The binder covers a patch of beta sheet and its bordering loops on a bacterial YdhG-like domain-containing protein. The strands offer exposed aliphatic side chains, one loop presents a tryptophan, and lysines and arginines lie around them.

Target sequence: MTRKPLPTVDDYLATLDHPLKAVVVELRTLLLAVDPAIGEEVKWNAPSFFTGEHFATMQLRNPKLVQLILHLGARKQVLPKSAIPDPAGLLKWLGEDRAVVGFEGLADLRAKAPALQEIVRHWIAHVGVAPG

Starting design, a helical minibinder of 67 residues: NKKKKLVKKIFEYLKKVPKEYLEDFKKNFPDIFDEKEALNLSIEVLVIMFMMLSDDDKAVKELMKVA

Predicted structure:
Amino acid sequence: MTRKPLPTVDDYLATLDHPLKAVVVELRTLLLAVDPAIGEEVKWNAPSFFTGEHFATMQLRNPKLVQLILHLGARKQVLPKSAIPDPAGLLKWLGEDRAVVGFEGLADLRAKAPALQEIVRHWIAHVGVAPG
Amino acid sequence: NKKKKLVKKIFEYLKKVPKEYLEDFKKNFPDIFDEKEALNLSIEVLVIMFMMLSDDDKAVKELMKVA
């Protein structure tokens, strides 16, 4: 396989051919707005977000859906679901350390945005932090 | 069964992944690298993890035929 430098998220988005690209762009903005410590890079084939460890990664291979996978970093620990406020039920939990949320359009993203940002704010408090 | 075929396909694909990418992915998602743990994951999780692992649309399409 030919290796080449990874694009920036800006470069990745500039060439992205996804029917819901507007959702991807706005989702990126919403995530970065949660905390100035949140960084971004292309990782695992999509925009990914970190505060030291990566905690959120987009999945963009379904043309009808923009997915965001919330995960813990390299330092695995049990994340108590009670620590993550999700009264609207946005998250589909994929076990004890991963969750996914999907967005089908701009209206859907915008309806979910306040709840998503609150979830992310709590999620990043747990990434790579020892209990205690 | 479908899940055993899926896990087998993922493990065969892991042999093709560049070493540094594989080690980085393994730090974050170690369960997909152990057959017993991978078999305990749902098909949805396995597909999501594979899509994060693979940069090859053909490989993803072939995996989806098994799923």
């Amino acid at each position: 396989m030919t290796r080449k430098p990874l694009p920036t998220v800006d470069d990745y988005l500039a060439t992205l051919d996804h029917p819901l690209k507007a959702v991807v762009v706005e989702l990126r903005t919403l995530l970065l707005a949660v905390d100035p410590a949140i960084g971004e890079e292309v990782k695992w084939n999509a925009p990914s977000f970190f505060t030291g460890e990566h905690f959120a990664t987009m999945q963009l291979r379904n043309p009808k859906l923009v997915q965001l996978i919330l995960h813990l970093g390299a330092r695995k620990q049990v994340l108590p679901k009670s620590a993550i406020p999700d009264p609207a039920g946005l998250l589909k939990w994929l076990g004890e350390d991963r969750a996914v949320v999907g967005f089908e359009g701009l209206a859907d993203l915008r309806a979910k945005a306040p709840a998503l940002q609150e979830i992310v704010r709590h999620w990043i408090a747990h990434v790579g932090v020892a209990p205690g | 069964n479908k899940k055993k075929k899926l896990v087998k396909k993922i493990f065969e694909y892991l042999k093709k992944v560049p070493k540094e990418y594989l080690e980085d992915f393994k730090k974050n998602f170690p369960d997909i690298f152990d057959e017993k743990e991978a078999l305990n994951l749902s098909i949805e999780v396995l597909v999501i993890m594979f899509m994060m692992l693979s940069d090859d649309d053909k490989a993803v399409k072939e995996l989806m035929k098994v799923a």

All structures and binding outcomes here are computed, and none has been tested by experiment.

At the start, binder Tyr21, Phe25 and Asn28 in helix 2, along with Phe29 just beyond, surround target Trp44. Helix 4 crosses the sheet, setting binder Glu44, Val45, Ile48 and Met52 against target Lys92, Leu94, Ile69 and Thr57, respectively. Binder Asp24, Asp31 and Asp57 pair in turn with target Lys43, Arg98 and Arg61.

## Round 1: Both ends of helix 4

According to the prediction, the Leu41Asp/Met52Phe/Leu53Tyr variant binds far worse than the starting design, which remains the current lead. Binder Met52 originally rests against target Trp44 and Thr57, while the two leucines only graze the target. The variant cannot be placed reliably, so crowding by the new rings is only a possible explanation.

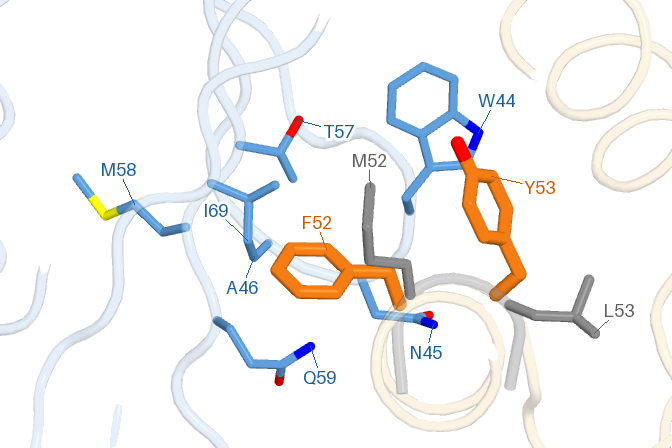
Met52Phe/Leu53Tyr overlaid on the earlier pose near target Trp44, Asn45 and Thr57, with old side chains gray, new ones orange and target residues blue. The close-ups each come from a single predicted structure, whose polar contacts are dashed; the description keeps to bonds found in a majority of the models.

## Round 2: The end of helix 2

Asn28Tyr/Pro30Ser is likely an improvement, and becomes the current lead. Binder Asn28 touches target Trp44 and hydrogen-bonds to the Ala74 backbone. Tyrosine keeps the tryptophan contact, reaches target Glu53, His54, His71 and Gly73, and bonds to the His54 backbone instead. Its broader coverage probably explains the gain, since binder position 30 makes no lasting contact in either form.

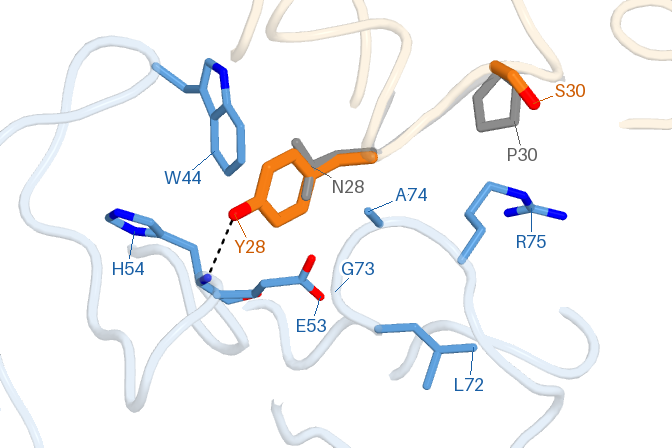
Asn28Tyr/Pro30Ser with target Trp44, Glu53, His54 and Gly73.

## Round 3: Helices 1 and 4

With Tyr13Gln/Glu44Asn, the modelled complex seems far more loosely bound. Binder Glu44 forms a salt bridge with target Lys92, which a shorter, neutral asparagine cannot reproduce, while binder Tyr13 merely brushes target Met1. The lost charge may be responsible, but the variant has no dependable pose to inspect.

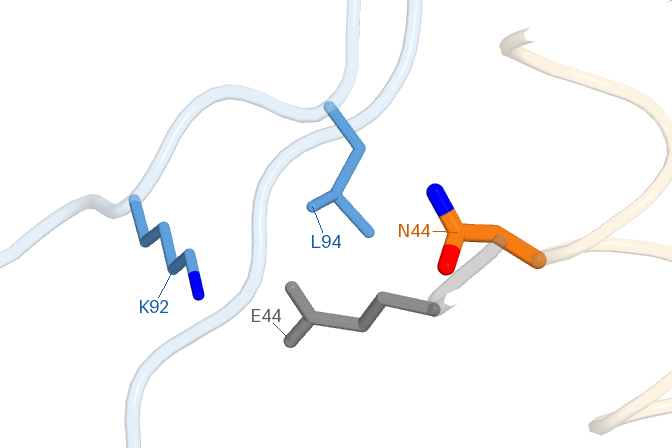
Glu44Asn overlaid on the earlier pose beside target Lys92 and Leu94.

## Round 4: Three methionines

In the models, Met49Glu/Met51Gln/Met52Tyr appears to compromise binding severely. Yet all three helix 4 residues gain polar contacts: Glu49 with target Arg98, Gln51 with target Gln59, and Tyr52 with the backbone of target Thr57 and Met58. These contacts do not explain the loss, though burying polar groups may cost more than the new bonds repay.

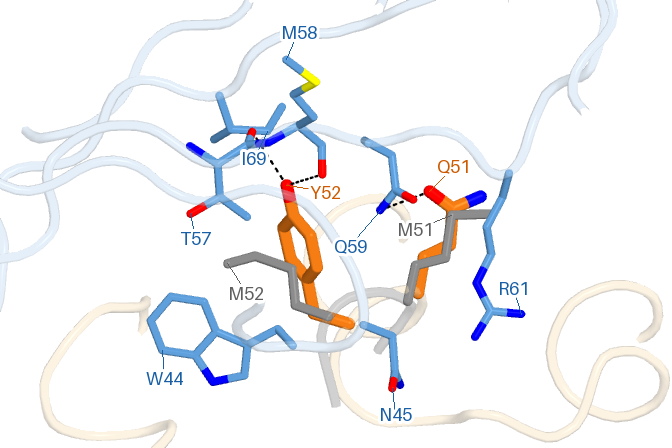
Met51Gln/Met52Tyr with target Trp44, Thr57, Gln59 and Arg61.

## Round 5: Positions 28 and 49

After Tyr28Asn/Met49Leu, the predicted affinity is lower. Binder Asn28 retains only target Trp44, giving up the His54 backbone bond and the surrounding loop contacts. Binder position 49 skims target Arg98 as either methionine or leucine, so the missing tyrosine is the likelier cause.

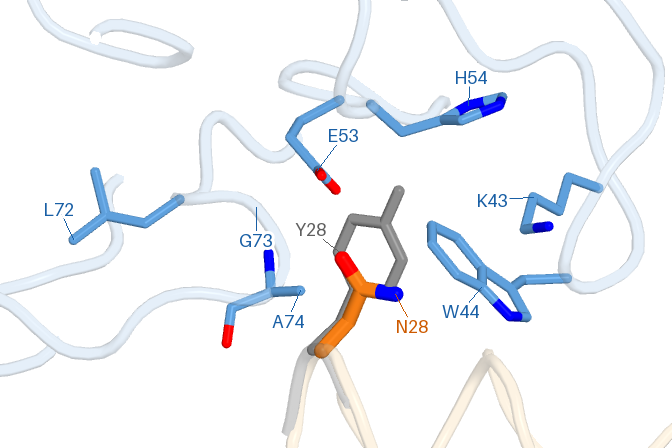
Tyr28Asn with target Trp44, Glu53, His54 and Gly73.

## Round 6: Positions 27, 29 and 44

The Lys27Trp/Phe29Asn/Glu44Arg variant is predicted to bind worse than the current lead. The binder adopts a different pose, in which none of the new residues holds a steady contact. Binder Phe29 no longer covers target Trp44 and His71, and the salt bridge to target Lys92 disappears with the charge reversal. Either loss could account for the result.

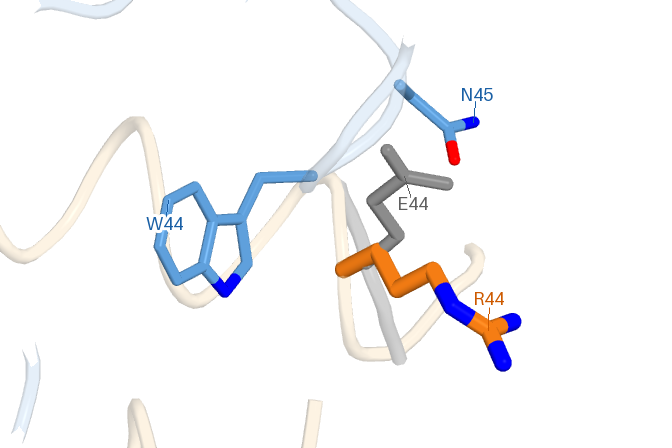
Glu44Arg, with the old binder overlaid on the new pose and target Trp44 and Asn45 drawn.

## Round 7: Positions 29, 41 and 44

Phe29Met/Leu41Ile/Glu44Gln is likely a large setback, and the model finds no convincing placement for it. The binder again loses the ring beside target Trp44 and the charge facing target Lys92, whereas its Leu41 had only marginal contact with target Arg98. Similar size may not make up for aromaticity or charge, though the effects cannot be separated.

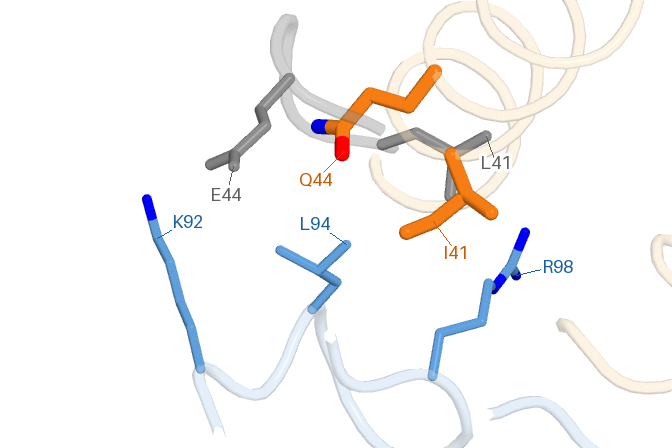
Leu41Ile/Glu44Gln overlaid on the earlier pose near target Lys92, Leu94 and Arg98.

## Round 8: Helices 2, 4 and 5

With Lys27Gln/Met51Glu/Leu63Phe, the modelled complex seems more tightly bound, and all three substitutions carry forward. Binder Gln27 sits more firmly against target Ala74 than lysine does, while binder position 63 stays off the interface. Binder Glu51 keeps methionine's packing against target Gln59 and Arg61. An acid plausibly suits that arginine, although no salt bridge appears and a backbone hydrogen bond to it is lost.

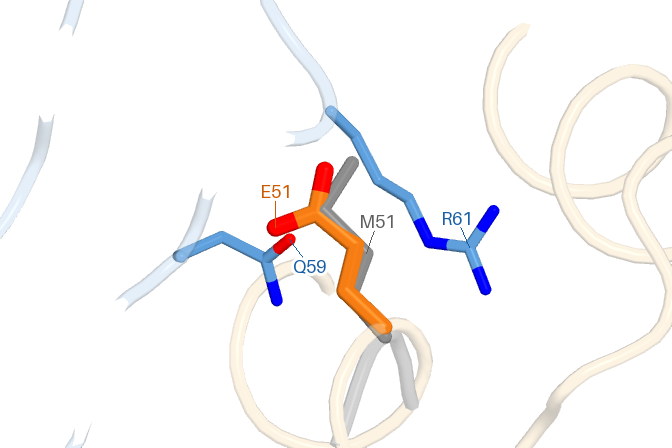
Met51Glu with target Gln59 and Arg61.

## Round 9: Positions 21 and 56

In the calculations, Tyr21Asp/Asp56Tyr appears to weaken binding sharply. Binder Tyr21 lies against target Trp44, and aspartate loses that contact. Binder position 56, a loop residue formerly grazing target Arg61, now reaches the tryptophan, but the salt bridge from binder Asp57 to that arginine breaks. The new ring apparently cannot offset these losses.

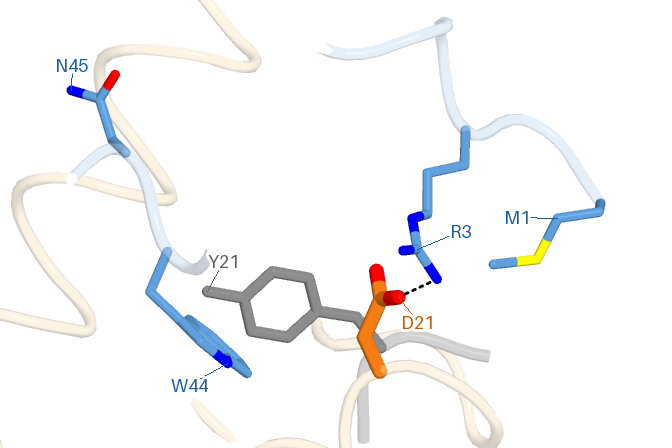
Tyr21Asp with target Trp44 and Asn45.

## Round 10: Positions 45 and 58

After Val45Gly/Lys58Asp, the computed affinity is higher, making this the current lead. Glycine gives up most of valine's contact with target Leu94, but binder Ser42 and Ile48 now meet that leucine, the serine through a backbone-to-backbone hydrogen bond. Removing the side chain probably lets the binder settle closer to the strand. Binder position 58 makes no steady contact, though its charge change could contribute.

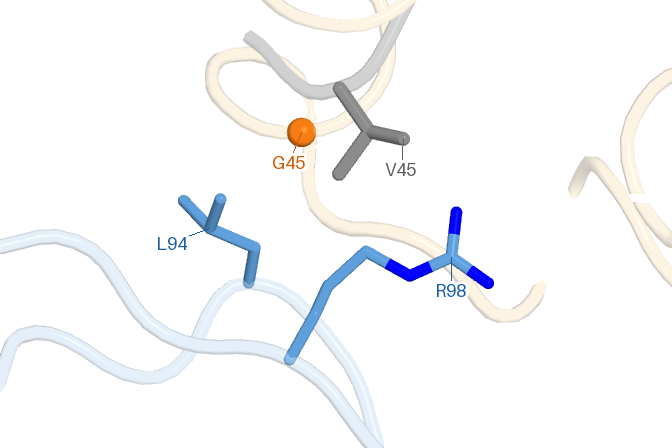
Val45Gly with target Leu94 and Arg98.

## Round 11: Helix 4 and the following loop

The prediction has Gly45Glu/Ser54Val binding worse than the current lead. Binder Glu45 gains packing with target Leu94 and a salt bridge to target Arg98, but binder Ser42 loses its hold on the leucine. Binder Val54 preserves serine's backbone bond to target Arg61, which points suspicion toward the added bulk at position 45.

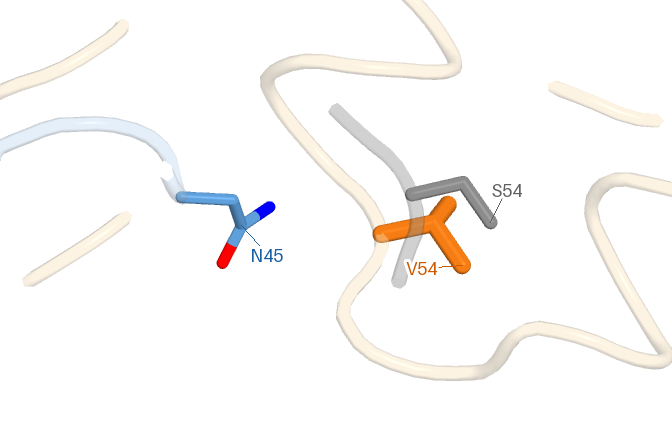
Ser54Val beside target Asn45.

## Round 12: Helices 2 and 3

Tyr28Asn/Glu37Lys is likely a setback. Binder position 28 again shrinks to touching only target Trp44, while binder position 37 stays clear of the target before and after. Together with round 5, this suggests that the tyrosine's reach and its bond to the target His54 backbone matter.

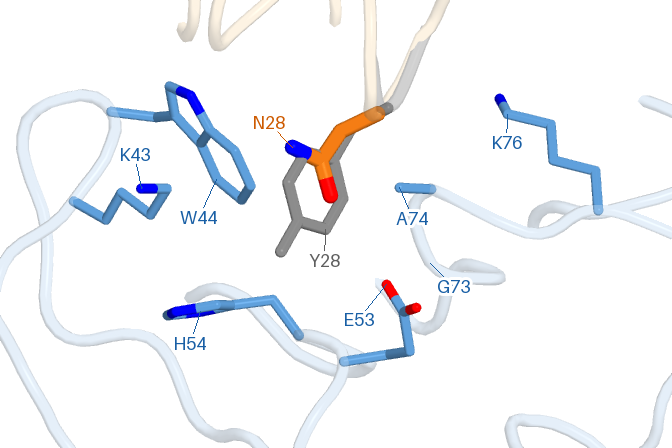
Tyr28Asn with target Lys43, Trp44, Glu53 and His54.

## Round 13: Helices 1 and 2

With Ile10Phe/Gln27Glu, the predicted complex seems more loosely bound. Binder Gln27 now only skirts target Gly73, Ala74 and Arg75, and glutamate settles against the alanine. Binder position 10 has no steady target contact either way. The contacts leave this decline unexplained.

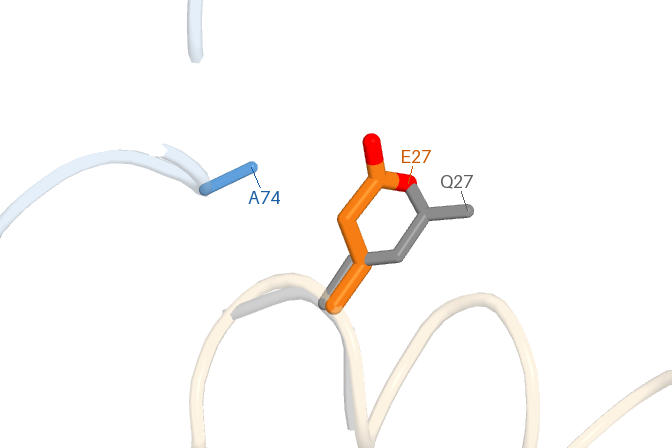
Gln27Glu beside target Ala74.

## Round 14: Positions 30 and 45

In the models, Ser30Pro/Gly45Glu appears to compromise binding. As in round 11, binder Glu45 pairs with target Arg98 while the backbone bond between binder Ser42 and target Leu94 disappears, apparently a poor trade. Binder Pro30 stays off the target, but nearby Tyr28 loses contact with target Glu53, so the proline may also contribute.

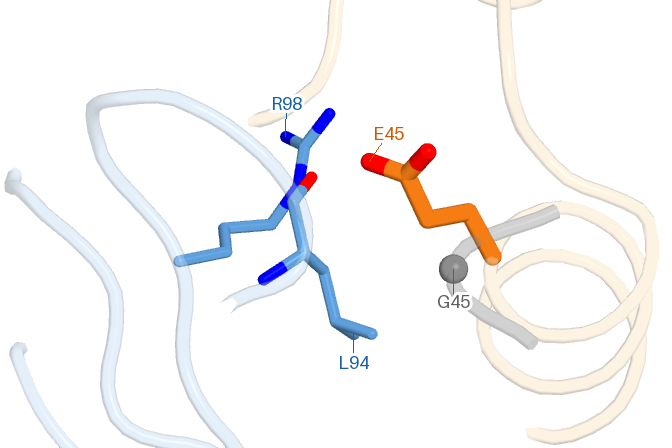
Gly45Glu with target Leu94 and Arg98.

## Round 15: Positions 27 and 54

After Gln27Glu/Ser54Val, the expected affinity is lower. Binder Glu27 keeps just a glancing contact with target Ala74, and binder Val54 retains the backbone bond to target Arg61. Elsewhere, binder Tyr28 loses target Glu53 while binder Asp55 gains target Asn45. These small shifts offer no clear cause.

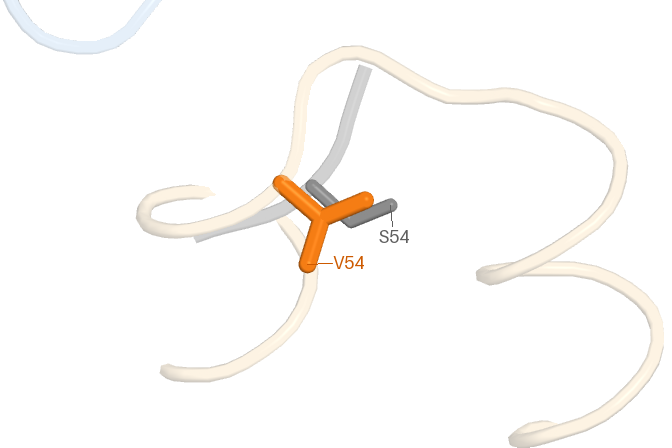
Ser54Val, with no target residue near enough to draw.

## Round 16: Positions 29 and 57

According to the prediction, Phe29Tyr/Asp57His binds far worse than the current lead. Binder Tyr29 keeps phenylalanine's contacts, reaches target Arg98 and adds a hydrogen bond to target His71. In helix 5, binder His57 replaces the salt bridge to target Arg61 with a hydrogen bond. That bridge also breaks in round 9, making it a plausible cause, although burying the new hydroxyl could be costly too.

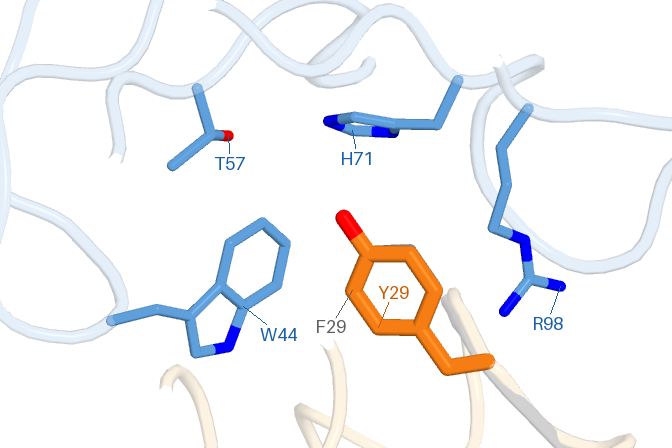
Phe29Tyr with target Trp44, His71 and Arg98.

## What the target wants

The best design is the one from round 10, which carries Lys27Gln/Asn28Tyr/Pro30Ser/Val45Gly/Met51Glu/Lys58Asp/Leu63Phe. It is predicted to bind far better than the start, with a confidently modelled interface.

Final sequence: NKKKKLVKKIFEYLKKVPKEYLEDFKQYFSDIFDEKEALNLSIEGLVIMFEMLSDDDDAVKEFMKVA

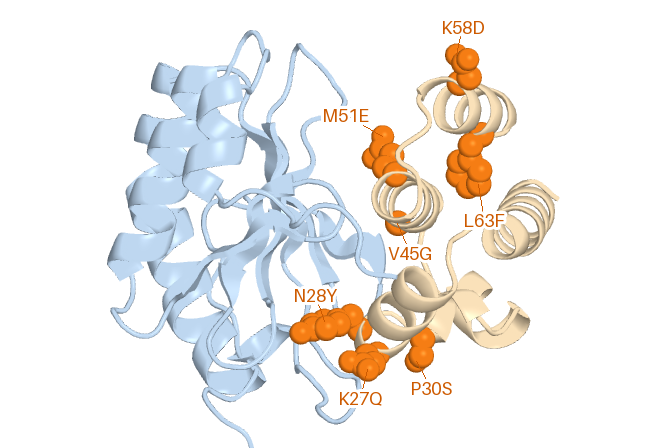
The whole final complex, with the target pale blue, the binder pale orange and side chains that differ from the start as orange spheres.

The predictions favor an aromatic cluster around target Trp44, supplied by binder Tyr21, Phe25, Tyr28 and Phe29, with Tyr28 also bonding to the target His54 backbone. Over the sheet, they favor nonpolar binder Ile48 and Met52, and glycine at position 45, which seems to let binder Ser42 bond to target Leu94. At the rim they favor acids: binder Asp24, Asp31, Glu44 and Asp57 pair with target Lys43, Arg98, Lys92 and Arg61, respectively, and binder Glu51 lies against that last arginine.

Because substitutions always come in groups, each single-position preference is an inference. With that caution, the predictions argue against removing rings from the binder's cluster, giving up the acids at 44 or 57, placing an aromatic residue at 52, or putting glutamate at 27 or 45 or valine at 54. They favor preserving close packing and established salt bridges over adding polar contacts at their expense.